The target is a helix-turn-helix transcriptional regulator from Staphylococcaceae.

Target sequence: MSVAIKKMAFKFSIVKKGWNVKQLAEQVPMDYVYLNKIINGKANPSDLMAIKIANALNVDVSEIFEMKEKV

Starting minibinder sequence: SKAARKAYNAFAKSVAKEVDEELDKLRKEVQKKAKDPKKADAKFDVFQNRVELIAIRILLIIGKIIALLTGESKEVVKKLENLIKTADDALQ

Here is the predicted structure of the unmutated complex.
Amino acid sequence: MSVAIKKMAFKFSIVKKGWNVKQLAEQVPMDYVYLNKIINGKANPSDLMAIKIANALNVDVSEIFEMKEKV
Amino acid sequence: SKAARKAYNAFAKSVAKEVDEELDKLRKEVQKKAKDPKKADAKFDVFQNRVELIAIRILLIIGKIIALLTGESKEVVKKLENLIKTADDALQ
């Protein structure tokens, strides 16, 4: 099972908070460079990290991440 | 109305998915032509973020128009106006 970001849904969520990506990284907290990779679909977070990001944005994980079956 | 909101939400979700899919196709085409694919990819990240925010702003404006046409409450319309302003601020 992999976790993939829903890019526009994520952008809706961060827009609602009035944050930029750097501010989100501080609030999770997590590494800014790693967060950018997740946001751009260049890294998939662990389930725990996906939960932490969603919690910082005060949304359900399923709102901003999609669970994908591995091939 | 609930029916209008459901239809709008489905429409917005479909548009969001299509925009991201088309941007992925365009990114691949740009990388094929790029002299420095890593630099082009980083520049494309900035471009993609702006395009997605513009699309979000447009979808929110459409949502506001539908809300006004279907007689939604002042609270719903004000919430949409605030989201549009937040999207505008993110595009600064």

All structures and effects on binding described here are predicted by computation, and none has been measured.

Round 1. The binder's Ile56, on helix 2, rests against the target's Met8, Lys11 and Phe12. What does the substitution I56Y do?

Result: The variant ranks worse than the starting design, which remains the running best. It cannot be placed reliably on the target, perhaps because a tyrosine ring fits poorly in the space that isoleucine fills.

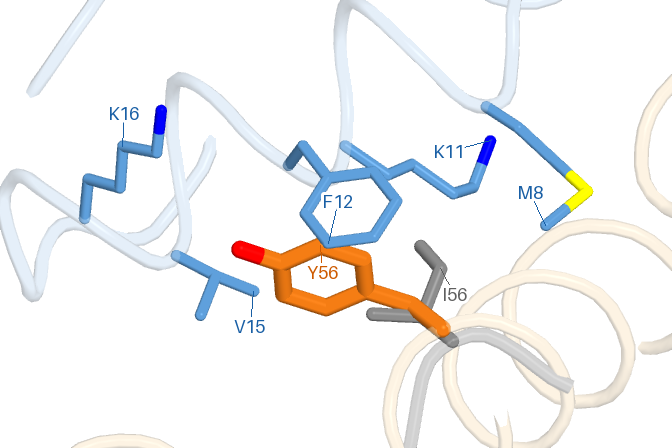
I56Y, overlaid on the earlier design's pose near the target's Met8, Lys11 and Phe12, with the old side chain gray, the new one orange and target residues blue. Only one of the repeated predictions is pictured each time, with dashes for its possible hydrogen bonds; the discussion ignores those that don't recur across predictions.

Round 2. Ala90, on binder helix 3, makes no lasting contact with the target. How does A90L fare?

Result: This design is expected to be a much stronger binder, and it becomes the running best. Leu90 reaches the target's Asn20, in a loop. The longer side chain probably extends the interface by covering surface beyond alanine's reach.

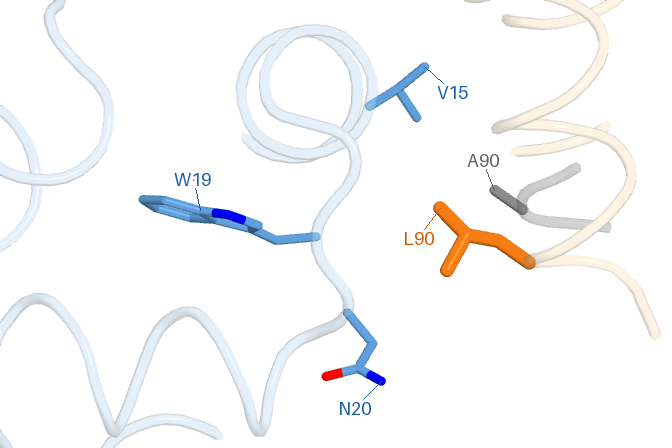
A90L beside the target's Val15, Trp19 and Asn20.

Round 3. Asp20, on binder helix 1, lies against the target's Lys7 and Met8 and hydrogen-bonds to their backbone. What follows from D20L?

Result: The substitution is predicted to diminish binding sharply and is dropped. No dependable arrangement of the complex emerges. These two target residues begin a helix, where exposed backbone NH groups often welcome a carboxylate, and leucine presumably leaves them without a partner.

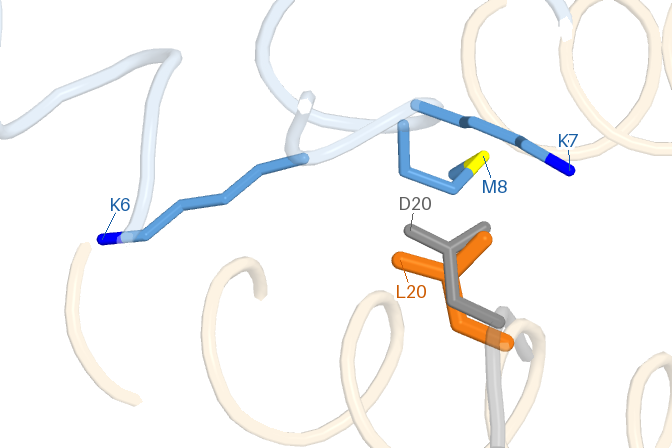
D20L, overlaid on the earlier pose, with the target's Lys6, Lys7 and Met8.

Round 4. Glu52, on binder helix 2, touches the target's Lys7, Met8 and Lys11, forming a salt bridge with Lys11. What is the effect of E52H?

Result: The design ranks far higher, so E52H joins A90L in the running best. His52 sits against Lys7 and Met8, and the old salt bridge is gone. Elsewhere, the binder's Asp24 gains a salt bridge to the target's Lys7, its Asn49 a hydrogen bond to Lys11, and its Ile56 a contact with Val15. The compact ring may let the surrounding surfaces settle together, more than repaying the lost charge pair.

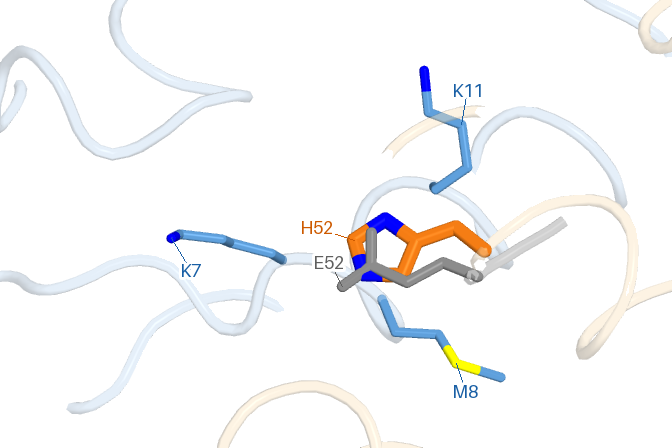
E52H with the target's Lys7, Met8 and Lys11.

Round 5. Leu60, on binder helix 2, leans on the target's Phe12. How does L60V compare?

Result: It ranks about the same, and the running best keeps leucine. Val60 still meets Phe12, which suggests that either hydrophobic side chain can serve this contact.

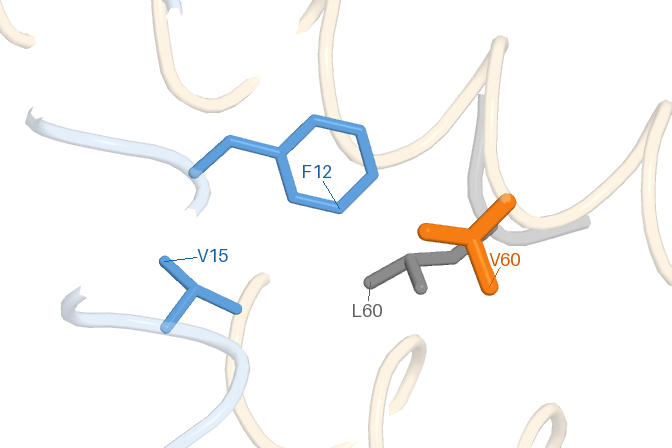
L60V near the target's Phe12 and Val15.

Round 6. The binder's Ile56 now contacts the target's Met8, Lys11, Phe12 and Val15. What happens with I56R?

Result: A far weaker binder is expected, with no trustworthy placement on the target, so Ile56 stays. Arginine is probably a poor match in shape, and it would also bring a positive charge into a largely nonpolar patch beside Lys11.

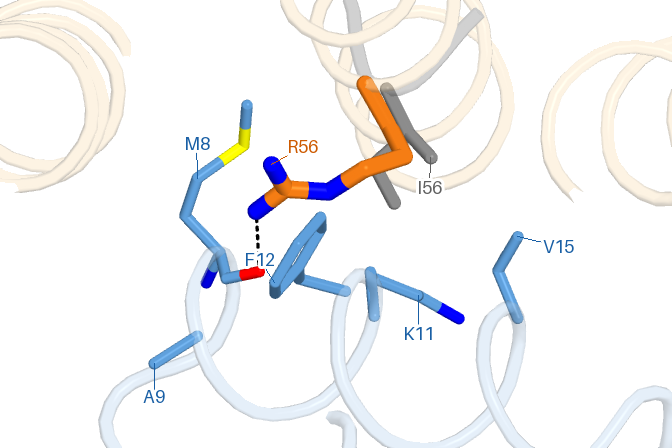
I56R among the target's Met8, Lys11, Phe12 and Val15.

Round 7. Leu83, on binder helix 3, lies against the target's Lys16. Where does L83A rank?

Result: It ranks better and is carried forward with A90L and E52H. Ala83 only grazes the target's Val15 and Lys16. Reduced contact does not itself explain the gain, though the leucine may have crowded the lysine or kept water from its charged tip.

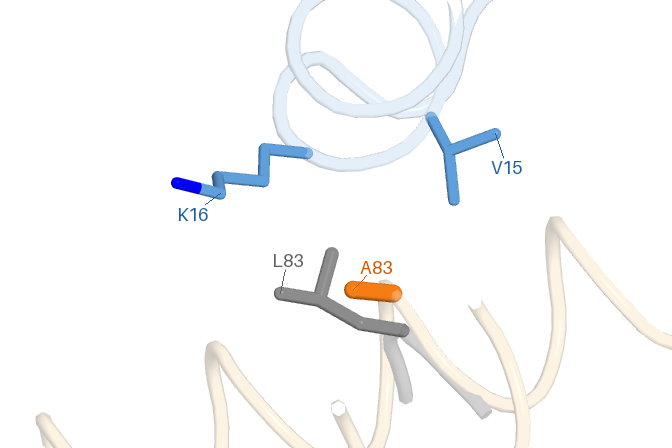
L83A opposite the target's Val15 and Lys16.

Round 8. The binder's Asp20 still hydrogen-bonds to the target's backbone at Lys7 and Met8. What does D20A do?

Result: The variant ranks far lower, has no well-defined binding position and is set aside. Since small alanine suffers as leucine does, the likely cause is loss of the carboxylate more than any excess bulk.

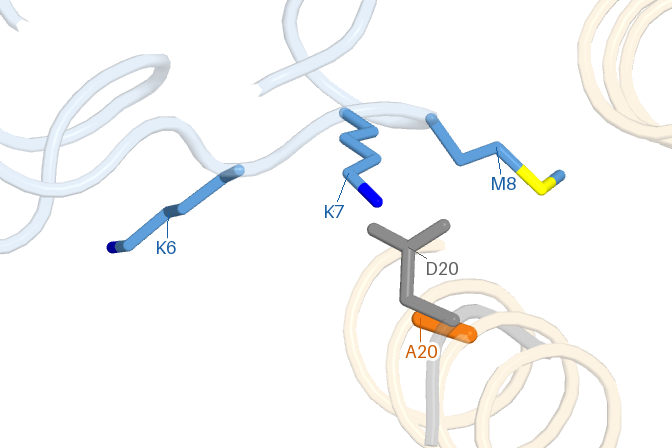
D20A, superimposed on the earlier pose, beside the target's Lys6, Lys7 and Met8.

Round 9. Arg27, on binder helix 1, holds its positive charge near the target's Lys7 and Lys42, which are also positive. What comes of R27V?

Result: The substitution is predicted to diminish binding greatly, and Arg27 is retained. The complex can no longer be modelled with confidence. The contacts do not explain this, since removing a repulsion would ordinarily help. Arginine may support the binder's own structure, or valine, which is less comfortable in helices, may disturb it.

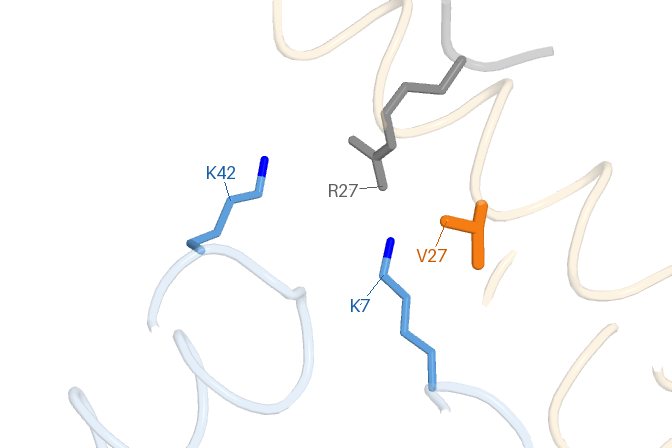
R27V, overlaid on the earlier pose, with the target's Lys7 and Lys42.

Round 10. The binder's Asp20 meets the backbone of the target's Lys7 and Met8 through its carboxylate. How does D20N, with an amide of similar size, fare?

Result: It ranks far worse, leaving the running best unchanged. The new asparagine just brushes Met8, and the backbone hydrogen bonds disappear. The binder's Asp24 also loses its salt bridge to the target's Lys7, and its Asp45 parts from the target's Asn40. Shape alone seems insufficient, and the negative charge probably helps hold the wider interface in position.

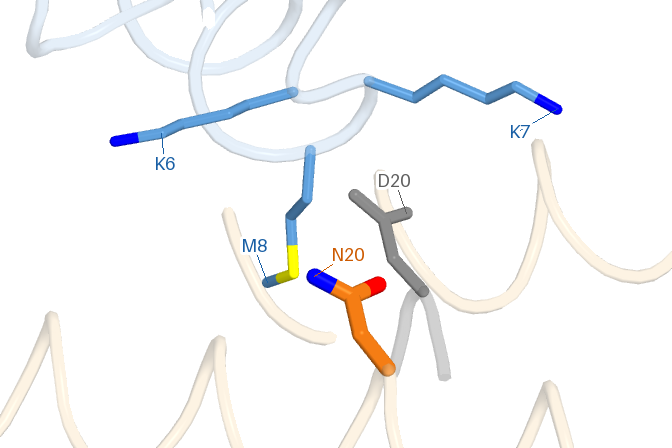
D20N next to the target's Lys6, Lys7 and Met8.

Round 11. In the running best, the binder's His52 touches the target's Lys7, Met8 and Lys11 and hydrogen-bonds to Lys11. What is the effect of H52K?

Result: The variant is expected to be a much weaker binder, so histidine remains. Its position on the target is uncertain. A lysine here would probably repel both target lysines, and it cannot accept a hydrogen bond as neutral histidine can.

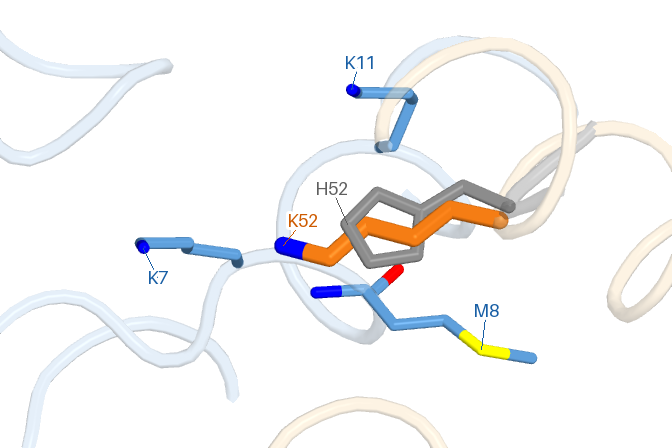
H52K, superimposed on the earlier pose, near the target's Lys7, Met8 and Lys11.

Round 12. The binder's Ile56 sits among the target's Met8, Lys11, Phe12 and Val15. How does I56M compare?

Result: The design ranks far lower and is not kept. Met56 touches the same residues, so the contacts alone give no explanation. Taken with tyrosine and arginine, it suggests that the site favors isoleucine's compact, branched shape, and that being hydrophobic is not enough.

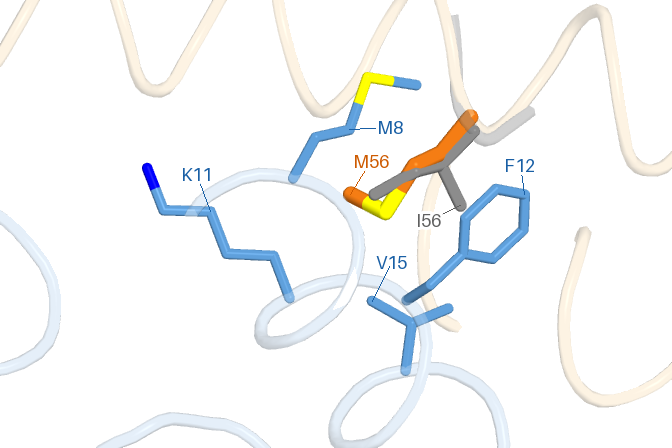
I56M with the target's Met8, Lys11, Phe12 and Val15.

Round 13. Ala55, on binder helix 2, touches the target's Met8. What does A55I do?

Result: Predicted binding is essentially unchanged, and Ala55 stays. Ile55 also contacts Met8 and finds no further partner, so there appears to be room for bulk but little reward for it.

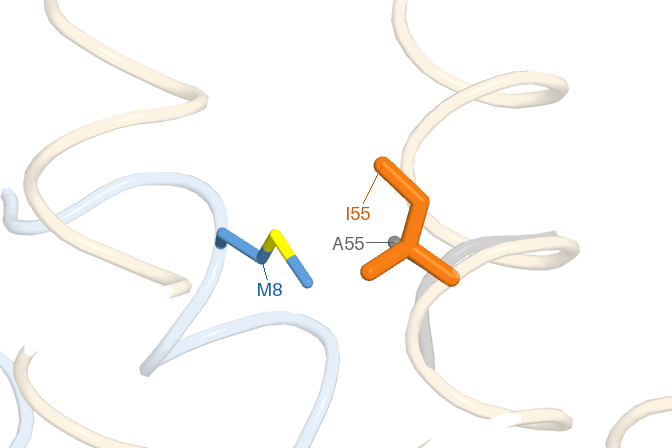
A55I beside the target's Met8.

Round 14. Asp24, on binder helix 1, forms a salt bridge with the target's Lys7. What happens with D24Q?

Result: The variant ranks about level with the running best, which keeps Asp24. Gln24 makes only glancing contact with Lys7. The salt bridge seems to add little, perhaps because water competes for both charges.

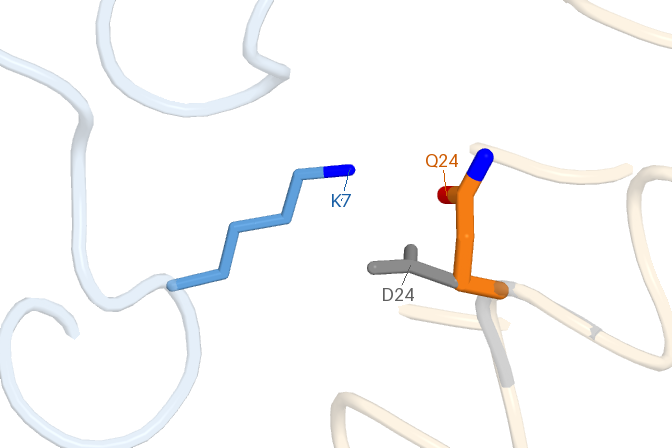
D24Q near the target's Lys7.

Round 15. Leu53, on binder helix 2, only skims the target's Lys11 and Val15. Where does L53W rank?

Result: It ranks lower and is dropped. Trp53 makes fuller contact with both residues, but the binder's Asp20 no longer rests against the target's Met8. The large ring may gain its local contact by nudging the binder away from a more valuable one.

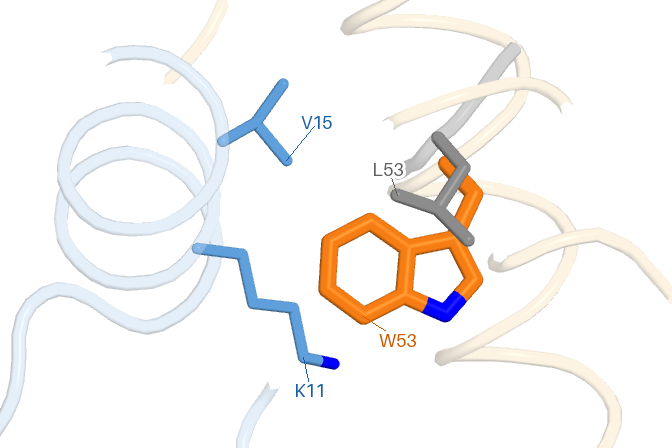
L53W opposite the target's Lys11 and Val15.

Round 16. Asp45, on binder helix 2, contacts the target's Asn40 and forms a salt bridge with its Lys42. What follows from D45Q?

Result: The substitution is predicted to diminish binding, so Asp45 remains. Gln45 keeps the contact with Asn40 but loses the salt bridge, which points to the negative charge as the useful feature.

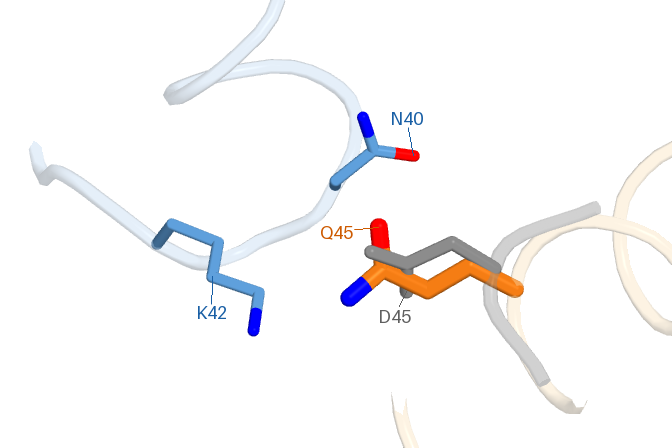
D45Q with the target's Asn40 and Lys42.

Round 17. Gln48, on binder helix 2, lightly touches the target's Lys7 and Asn40. How does Q48D fare?

Result: It ranks much the same and is not carried forward. Asp48 forms a salt bridge with Lys7, while the binder's Asp24 loses its own bridge to that lysine and its Asp20 loses packing against the target's Met8. The gain and the losses plausibly cancel.

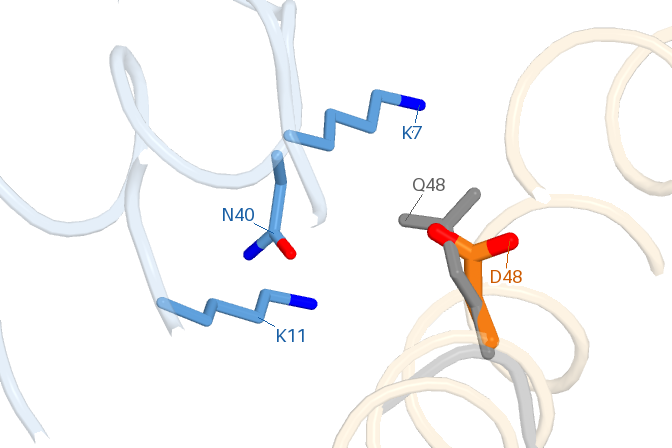
Q48D among the target's Lys7, Lys11 and Asn40.

Round 18. Asp41, on binder helix 2, makes a salt bridge with Lys42 in a target loop. What is the effect of D41Q?

Result: This variant is expected to be a weaker binder, and Asp41 is kept. Gln41 has no persistent contact with the target, and the binder's Arg27 is no longer near Lys42. The lysine may shift away once it loses an acidic partner.

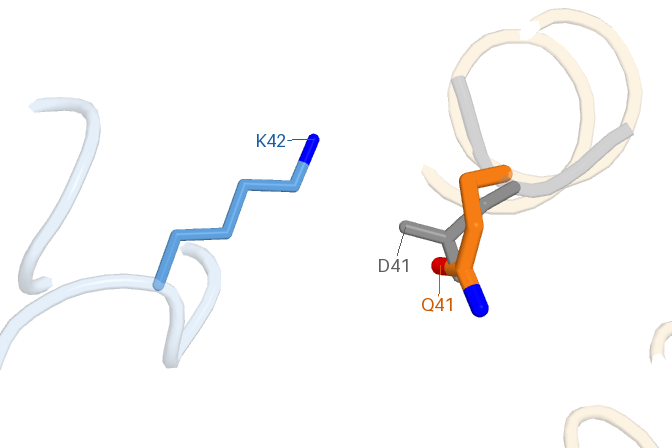
D41Q beside the target's Lys42.

The best design overall carries E52H, L83A and A90L. It ranks far better than the start, and its interface is predicted with confidence.

Final sequence: SKAARKAYNAFAKSVAKEVDEELDKLRKEVQKKAKDPKKADAKFDVFQNRVHLIAIRILLIIGKIIALLTGESKEVVKKLENAIKTADDLLQ

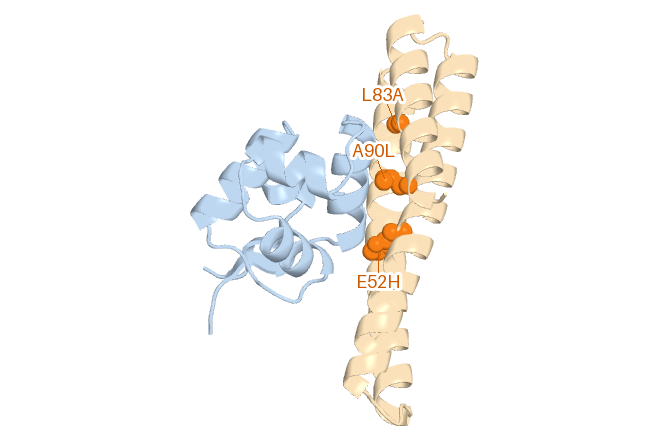
The whole final complex, with the target pale blue, the binder pale orange and the side chains of E52H, L83A and A90L shown as orange spheres.

The predictions favor a binder built around the target helix that runs from Lys7 to Lys16. Binder position 20 calls for aspartate, which hydrogen-bonds to the backbone at the start of that helix. Position 56 prefers isoleucine against the target's Met8, Lys11, Phe12 and Val15, and position 52 does best with histidine beside the target's Lys7 and Lys11. Around this core, the predictions favor aspartates at binder positions 41 and 45 to pair with the target's Lys42, leucine at 90 to reach the target's Asn20, and a small alanine at 83. Positions 24, 48, 55 and 60 each tolerate the one alternative tried.

The changes to avoid, by the same predictions, are removing the carboxylate at binder position 20, neutralizing 41 or 45, putting lysine at 52 or tryptophan at 53, and giving position 56 a longer or bulkier side chain. Arginine at 27 is also much preferred to valine, despite the positive charges nearby on the target.